# Reading a minibinder interface on the monooxygenase YcnE

The starting design is a 65-residue minibinder that lays two helices against the monooxygenase YcnE from Methanimicrococcus.

Target sequence: MLIVNAVIKIKPGTEKEFLEKVQPLITASRKDEGCLSYALFKSTEEENSFMMIEQWENPEMLEKHSQQPHYLKFGEDAGPLMAAELSIQAYPVAD

Starting binder: NNGETEEERKERFRRRLLRLLAEMQKMAEYYRKEAERNGSDGAKGAYAWYRFMVFEIEILLSLLD

Structure prediction before any mutation:
């Protein structure tokens, strides 16, 4: 099992557009092969800061997810809204 | 997976990741140049996204070591 934390920081004033564009990603990603969970969280202390917390059966399923149309479309739609490069950490967990 | 060892499966996945890495690096370089040429927020955003994809693929490669 692989746990993924992706930190997302957006430009001020873009939250409404970001949430609209991320919703199709979330809905479709939960149906991707090997997706065990996929959820977006908003920081209560830092404005314009979010974390996507994901669980995948294995690294190959995460790679397949990154090639899906909904993933690529989100990159196109949300890229202009980012205030910083996205950061990601991945944690393998023994089954 | 008749006939394919775990090491052979891992190597096949590593080769696919290396190919994807090269493709994402090429896209990142393309949008880096576009952002320098015209300063567009769209090109800057695309550059940032492909840099993230490069980073994600590098993490996946590190899990295969």
């Amino acid at each position: 099992m692989l746990i993924v934390n992706a930190v997302i920081k957006i430009k001020p004033g873009t939250e409404k557009e970001f949430l609209e564009k991320v919703q199709p990603l979330i809905t479709a990603s939960r149906k991707d092969e090997g997706c065990l969970s996929y959820a977006l969280f908003k920081s209560t202390e830092e404005e314009n800061s979010f974390m996507m917390i994901e669980q995948w059966e294995n690294p190959e399923m995460l790679e397949k997810h990154s090639q899906q149309p909904h993933y690529l479309k989100f990159g196109e739609d949300a890229g202009p809204l980012m205030a910083a490069e996205l950061s990601i950490q991945a944690y393998p967990v023994a089954d | 997976n008749n006939g394919e060892t775990e090491e052979e499966r891992k190597e096949r996945f590593r080769r696919r990741l290396l190919r994807l890495l090269a493709e994402m690096q090429k896209m990142a370089e393309y949008y880096r140049k576009e952002a320098e040429r015209n300063g567009s927020d769209g090109a800057k955003g695309a550059y940032a996204w492909y840099r993230f994809m490069v980073f994600e693929i590098e993490i996946l490669l590190s899990l295969l070591d």

On binder helix 1, F13, R16, L17 and L20 face a helical stretch of the target that includes the acidic E60 and E63. Helix 2 supplies a largely hydrophobic face, running from W49, beside target Y71 and F74, past the target strand bearing I88, to binder L60 and L63.

All structures and binding changes here are computed predictions, unconfirmed by measurement. Each candidate is made from the best design so far, the incumbent, and compared with it. Mutations always refer to the binder.

## Helix 2 and the target's loops

Does A48Y improve or worsen binding to the target?

Result: It improves predicted binding and is carried forward. Alanine has no steady partner, whereas tyrosine lies against target loop residues M82, A83, A84 and E85, plausibly covering surface a methyl group cannot reach. Binder D41 also gains a salt bridge to target K11, while binder R51 and F52 meet target E85 and A6, respectively.

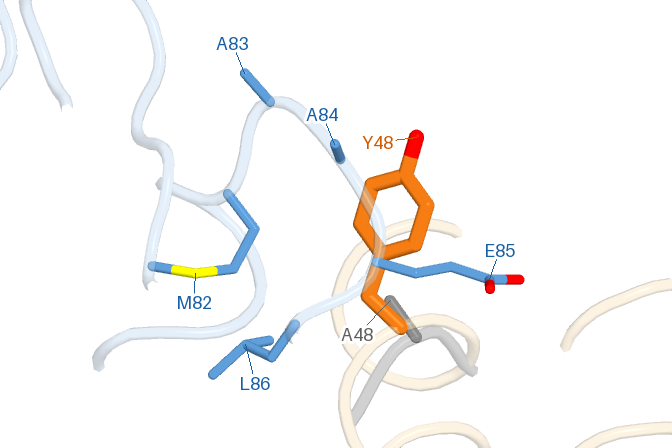
A48Y beside target M82 to L86, with the old side chain gray, the new one orange and target residues blue. Throughout, dashed lines are the polar contacts of just the one model drawn; the text follows the consensus of the predictions, so the two can differ.

Is the candidate with L60Y/L63W a worse binder than the incumbent?

Result: Yes, it is predicted to bind far worse. Binder L60 normally fits against target P59, L62 and E63, and binder L63 against target L2, P59 and P92. The aromatic replacements may be too bulky, but the candidate cannot be placed reliably, and neither mutation can be blamed alone.

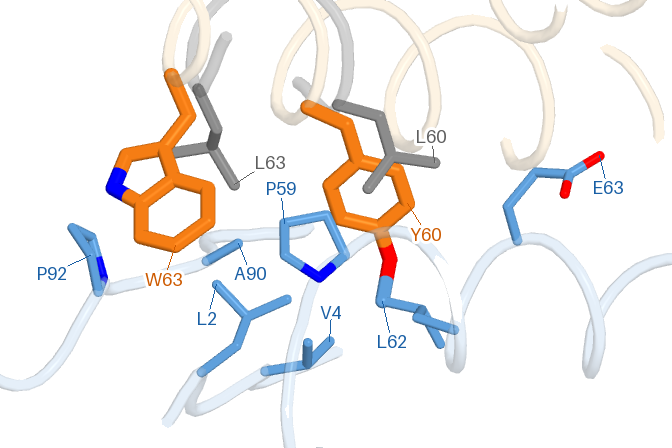
L60Y/L63W with target L2, P59, L62, E63 and P92.

In which direction does D41E push binding?

Result: Nowhere; predicted binding stays about level, and D41 is kept. Both acids form a salt bridge with target K11, suggesting that the flexible lysine accommodates either length.

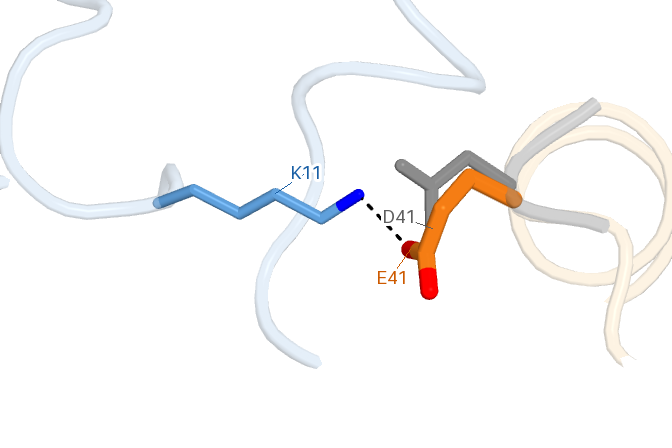
D41E beside target K11.

Is Y48R deleterious to binding?

Result: No, it is modelled as neutral, so Y48 stays. Arginine gives up the ring's broad coverage of the loop but rests on target A84 and hydrogen-bonds to the backbone of target M82. That bond may offset the lost packing.

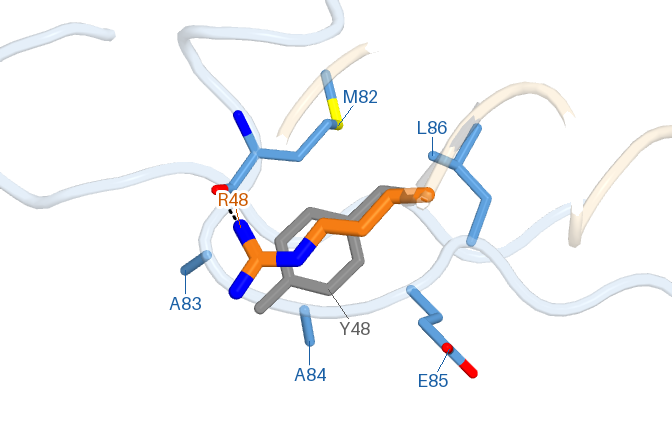
Y48R along the target loop from M82 to L86.

Can you tell whether F13L/Y48L strengthens or weakens binding?

Result: It weakens predicted binding. Binder L13 keeps target E60 and E63 but loses P59, while binder L48 keeps target A84 and E85 but loses M82 and A83. Binder F52 leaves target A6, and salt bridging to target E60 shifts from binder R9 to R12 and R16. Reduced packing at either mutated site could be responsible.

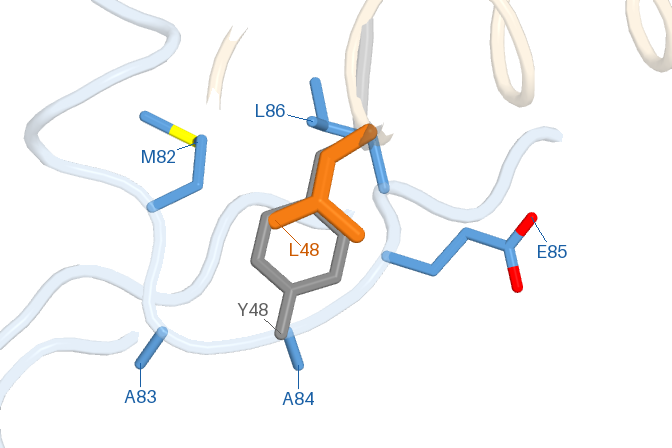
Y48L beside target M82, A83, A84 and E85.

## Binder positions 48 and 49

Does W49M leave a poorer binder than the incumbent?

Result: Yes, a far poorer one by prediction. Tryptophan spans target Y71, F74 and G75. Methionine touches target G75 and L86 but neither aromatic residue. Binder F52 picks up target Y71, and binder R9 loses its salt bridge to target E60. A thin, flexible chain seems a poor substitute for the broad indole.

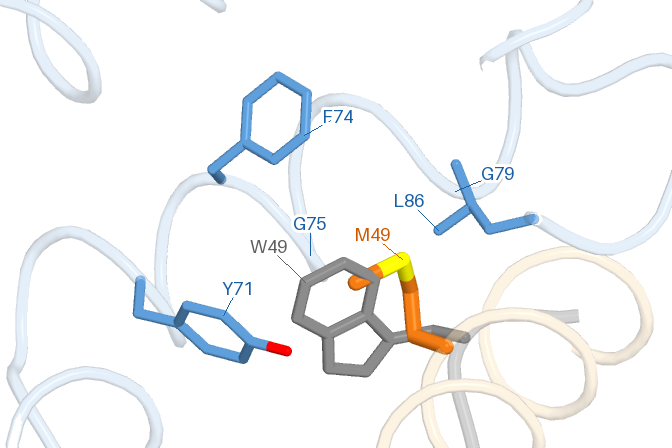
W49M among target Y71, F74, G75 and L86.

Which way does Y48N move binding?

Result: Downward, in the prediction. Asparagine only grazes target E85. Together with the alanine, leucine and arginine variants, this suggests that position 48 needs enough reach to engage the target loop as far as M82.

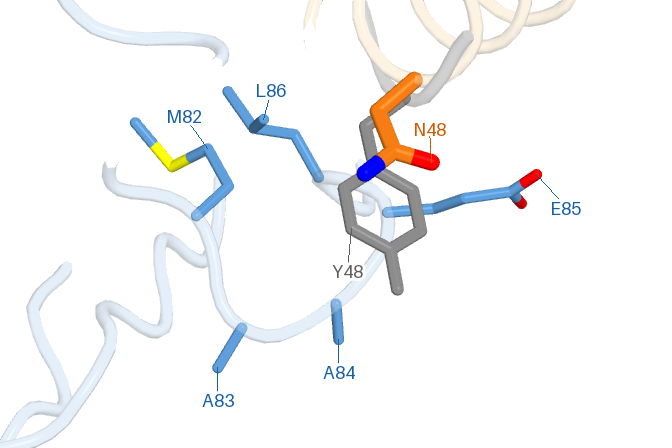
Y48N next to target residues M82 through L86.

## The target's helices and central strand

Does L17K/L20R harm binding?

Result: Yes, it is predicted to be harmful. Binder K17 adds a salt bridge to target E63, and binder R20 hydrogen-bonds to target S66, backbone included, where leucine only brushed target E63 and Q67. However, binder F13 loses its hold on target P59 and E63. That loss may outweigh the polar gains, though this pair alone cannot assign the cause.

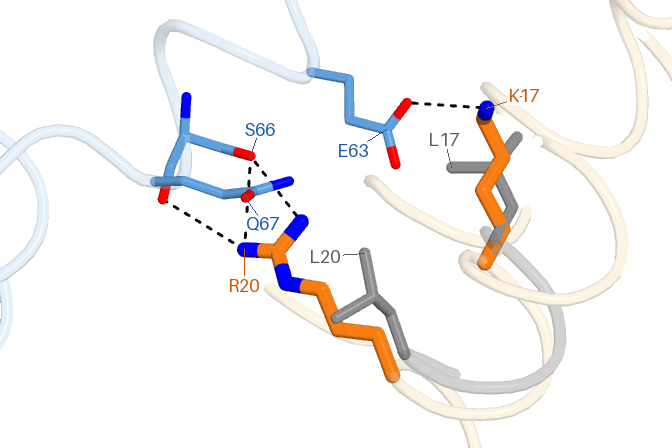
L17K/L20R facing target E63, S66 and Q67.

Can you tell whether E56K/L60H improves or worsens binding to the target?

Result: It worsens computed binding by a wide margin. Binder E56 ordinarily hydrogen-bonds to target Y71 and leans on I88, while binder L60 covers target P59, L62 and E63. Reversing a charge and putting a polar ring at a leucine site could each be disruptive, but no dependable bound arrangement emerges to show how.

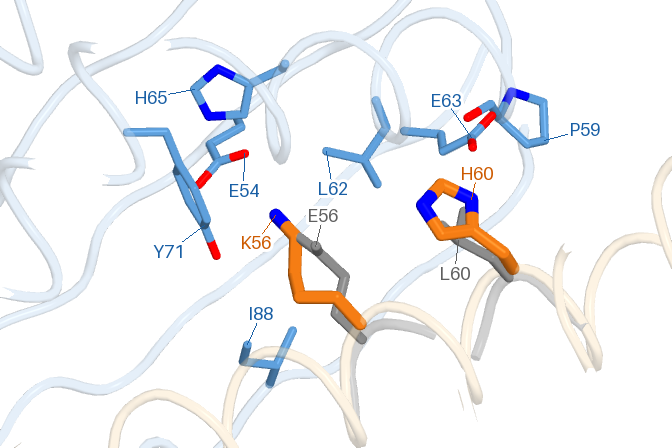
E56K/L60H with target P59, L62, E63, Y71 and I88.

Is binding weaker after F52W than in the incumbent?

Result: Yes, it is expected to be weaker. Tryptophan retains phenylalanine's contacts with target A6, L86 and I88 and adds a hydrogen bond to target Y71. The contacts do not explain the decline; perhaps the larger ring fits less comfortably.

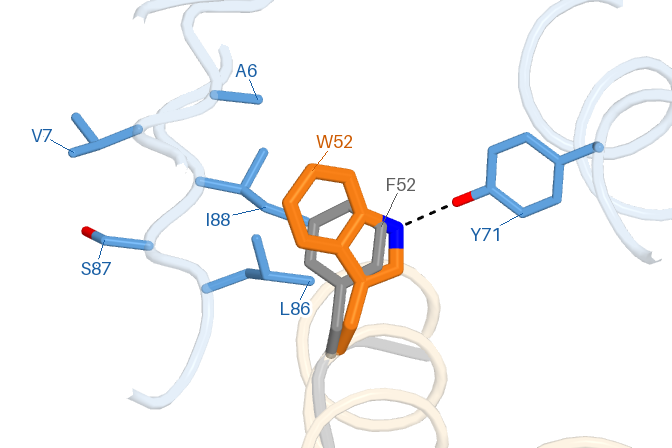
F52W among target A6, Y71, L86 and I88.

In which direction does E56G shift binding?

Result: Predicted binding hardly moves, and E56 is retained. Glycine forfeits the hydrogen bond to target Y71 and most contact with I88, and binder L60 loses target L62. The glutamate's bond apparently brings little net benefit, possibly because shielding a charge from water has its own cost.

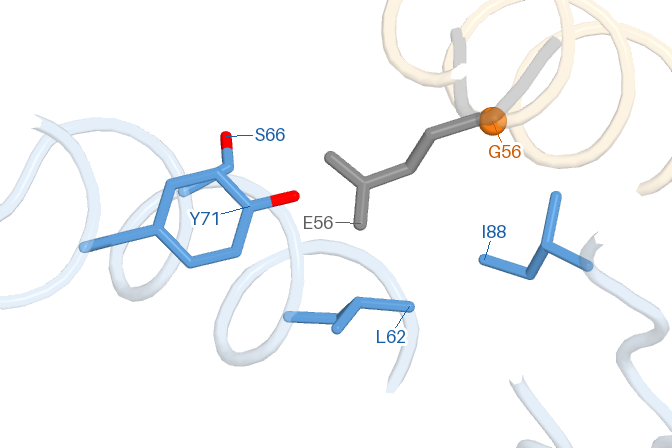
E56G near target L62, S66, Y71 and I88.

Is D41F/E56I detrimental to binding?

Result: Yes, severely so in the prediction. Binder F41 trades the salt bridge with target K11 for packing and a hydrogen bond from its own backbone. Binder I56 keeps target I88 but cannot hydrogen-bond to Y71, and binder L60 again loses target L62. Since similar losses are tolerated with glycine at 56, the missing charge at 41 or isoleucine's branched shape may be responsible.

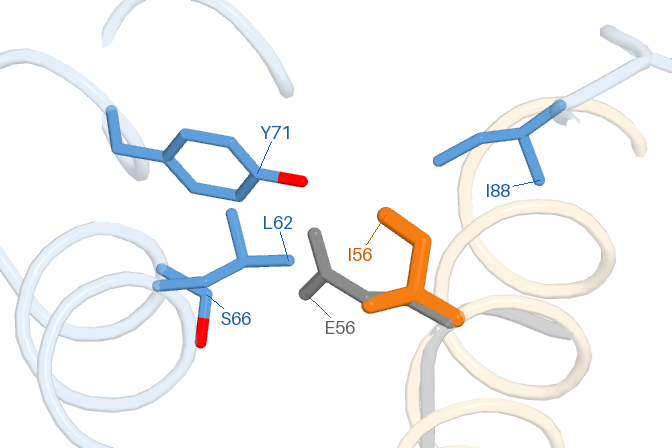
E56I near target L62, S66, Y71 and I88.

Does W49L help or hinder binding?

Result: It greatly hinders modelled binding. Leucine reaches only target G75, leaving Y71 and F74. Binder F52 again takes up target Y71, while binder L60 loses target L62. As with methionine, hydrophobic character alone appears insufficient.

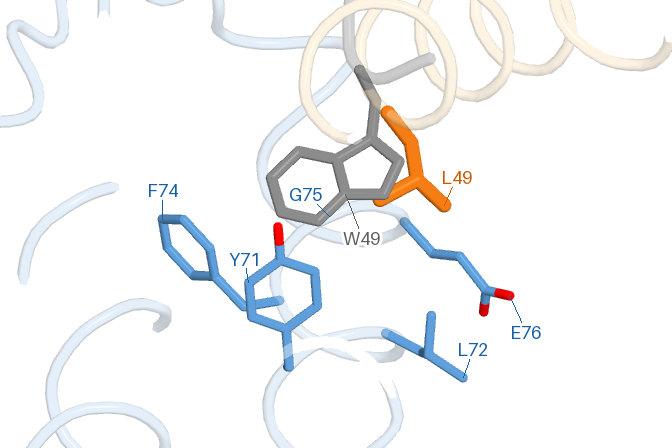
W49L against target Y71, L72, F74 and G75.

## Helix 1 and the target's acidic patch

Does F13W/I59L bind less well than the incumbent?

Result: Yes, predicted binding is worse. Binder W13 keeps target P59, E60 and E63 and adds a hydrogen bond to E63. Binder L59 keeps target I88 and adds A90. These gains leave the outcome unexplained, and neither mutation is tested alone.

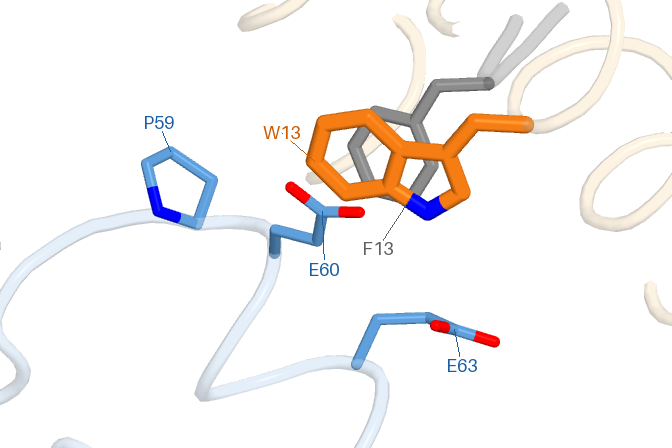
F13W beside target P59, E60 and E63.

Which way does L20R alone push binding?

Result: Upward by prediction, making this candidate the incumbent. Where leucine skims target E63 and Q67, arginine lies against both, forms a salt bridge with E63 and hydrogen-bonds to target S66. A long, positive side chain seems well matched to this acidic, polar surface. The comparison also implicates L17K in the earlier L17K/L20R decline, at least when R20 is present.

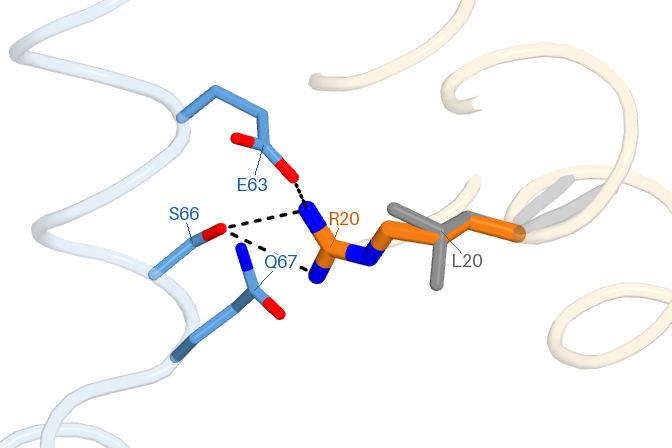
L20R facing target E63, S66 and Q67.

## Helix 2 across the target's helix and strand

Is W49Y deleterious to binding?

Result: Yes, the computed loss is large. Tyrosine holds target G75 but not Y71 or F74. Binder L17 gains contact with target E63, and binder E56 loses target I88. Even an aromatic replacement falls short, suggesting that tryptophan's particular size and shape matter.

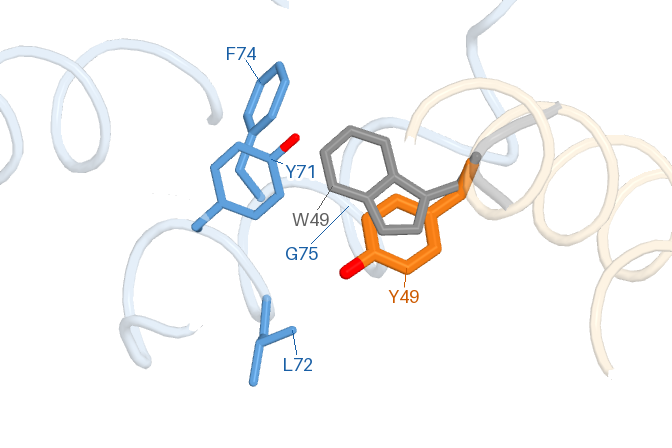
W49Y against target Y71, L72, F74 and G75.

Can you tell whether L17F/I59V improves or worsens binding?

Result: It sharply worsens predicted binding. Binder F17 meets target E63 more fully than leucine does, but binder F13 loses target P59 and E63, as it does with L17K/L20R. The shorter binder V59 only brushes target I88 and A90, where isoleucine rests on I88. Either disturbance could contribute.

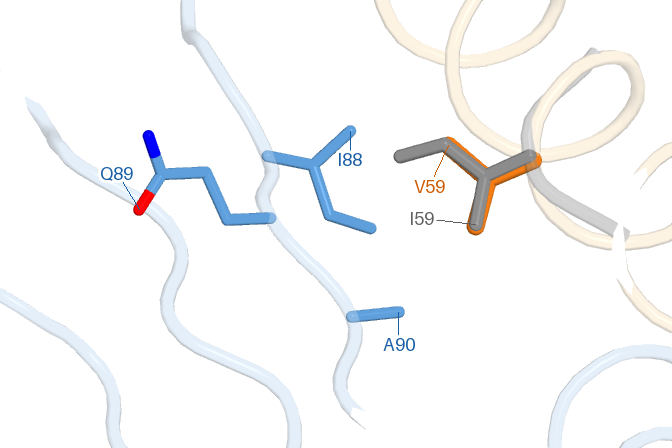
I59V beside target I88, Q89 and A90.

Is the candidate with N38T/F55Q a worse binder than the incumbent?

Result: No, it is predicted to bind better, and both mutations are kept. Binder F55 only skims target E85, L86 and I88, whereas glutamine hydrogen-bonds to the L86 backbone and rests against I88. Binder I59 also gains target Q89. Position 38 has no steady contact before or after, so the visible gains lie near 55, but the pair shares the credit.

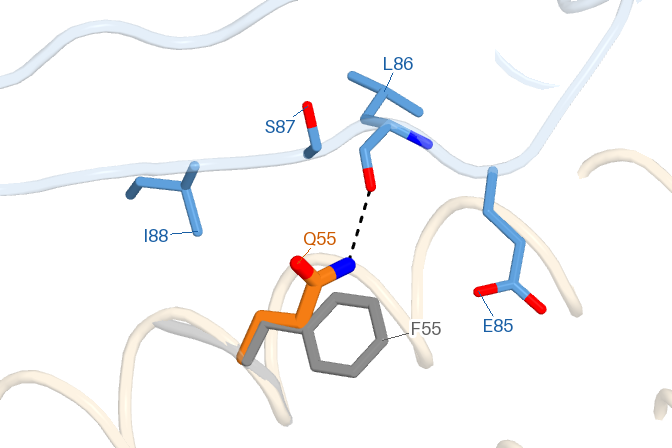
F55Q alongside target E85, L86, S87 and I88.

## The whole interface

The best design carries L20R/N38T/A48Y/F55Q. It is predicted to bind far better than the start, with a confidently modelled interface.

Final binder: NNGETEEERKERFRRRLLRRLAEMQKMAEYYRKEAERTGSDGAKGAYYWYRFMVQEIEILLSLLD

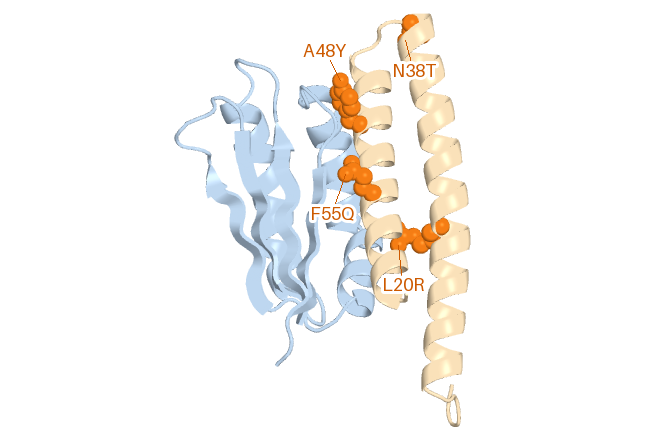
The final complex, with the target pale blue, the binder pale orange and side chains that differ from the start shown as orange spheres.

The predictions favor a closely fitted hydrophobic face on binder helix 2. Tryptophan at 49 is the clearest preference, covering target Y71, F74 and G75, and phenylalanine suits 52 better than tryptophan. Binder I59, L60 and L63, along with F13 and L17 on helix 1, are also worth retaining, although that evidence comes from paired mutations.

Around this face, the predictions favor side chains that reach polar partners: arginine at 20 for target E63 and S66, either acid at 41 for target K11, and tyrosine or arginine at 48 for the target loop around M82. Glutamine at 55, tested together with threonine at 38, engages the target's L86 backbone. Position 56 accepts glutamate or glycine.

They disfavor smaller residues at 49, short ones at 48, lysine at 17 beside R20, and paired large aromatics at 60 and 63. Enlarging a side chain that already fits also calls for caution, even when it adds a hydrogen bond.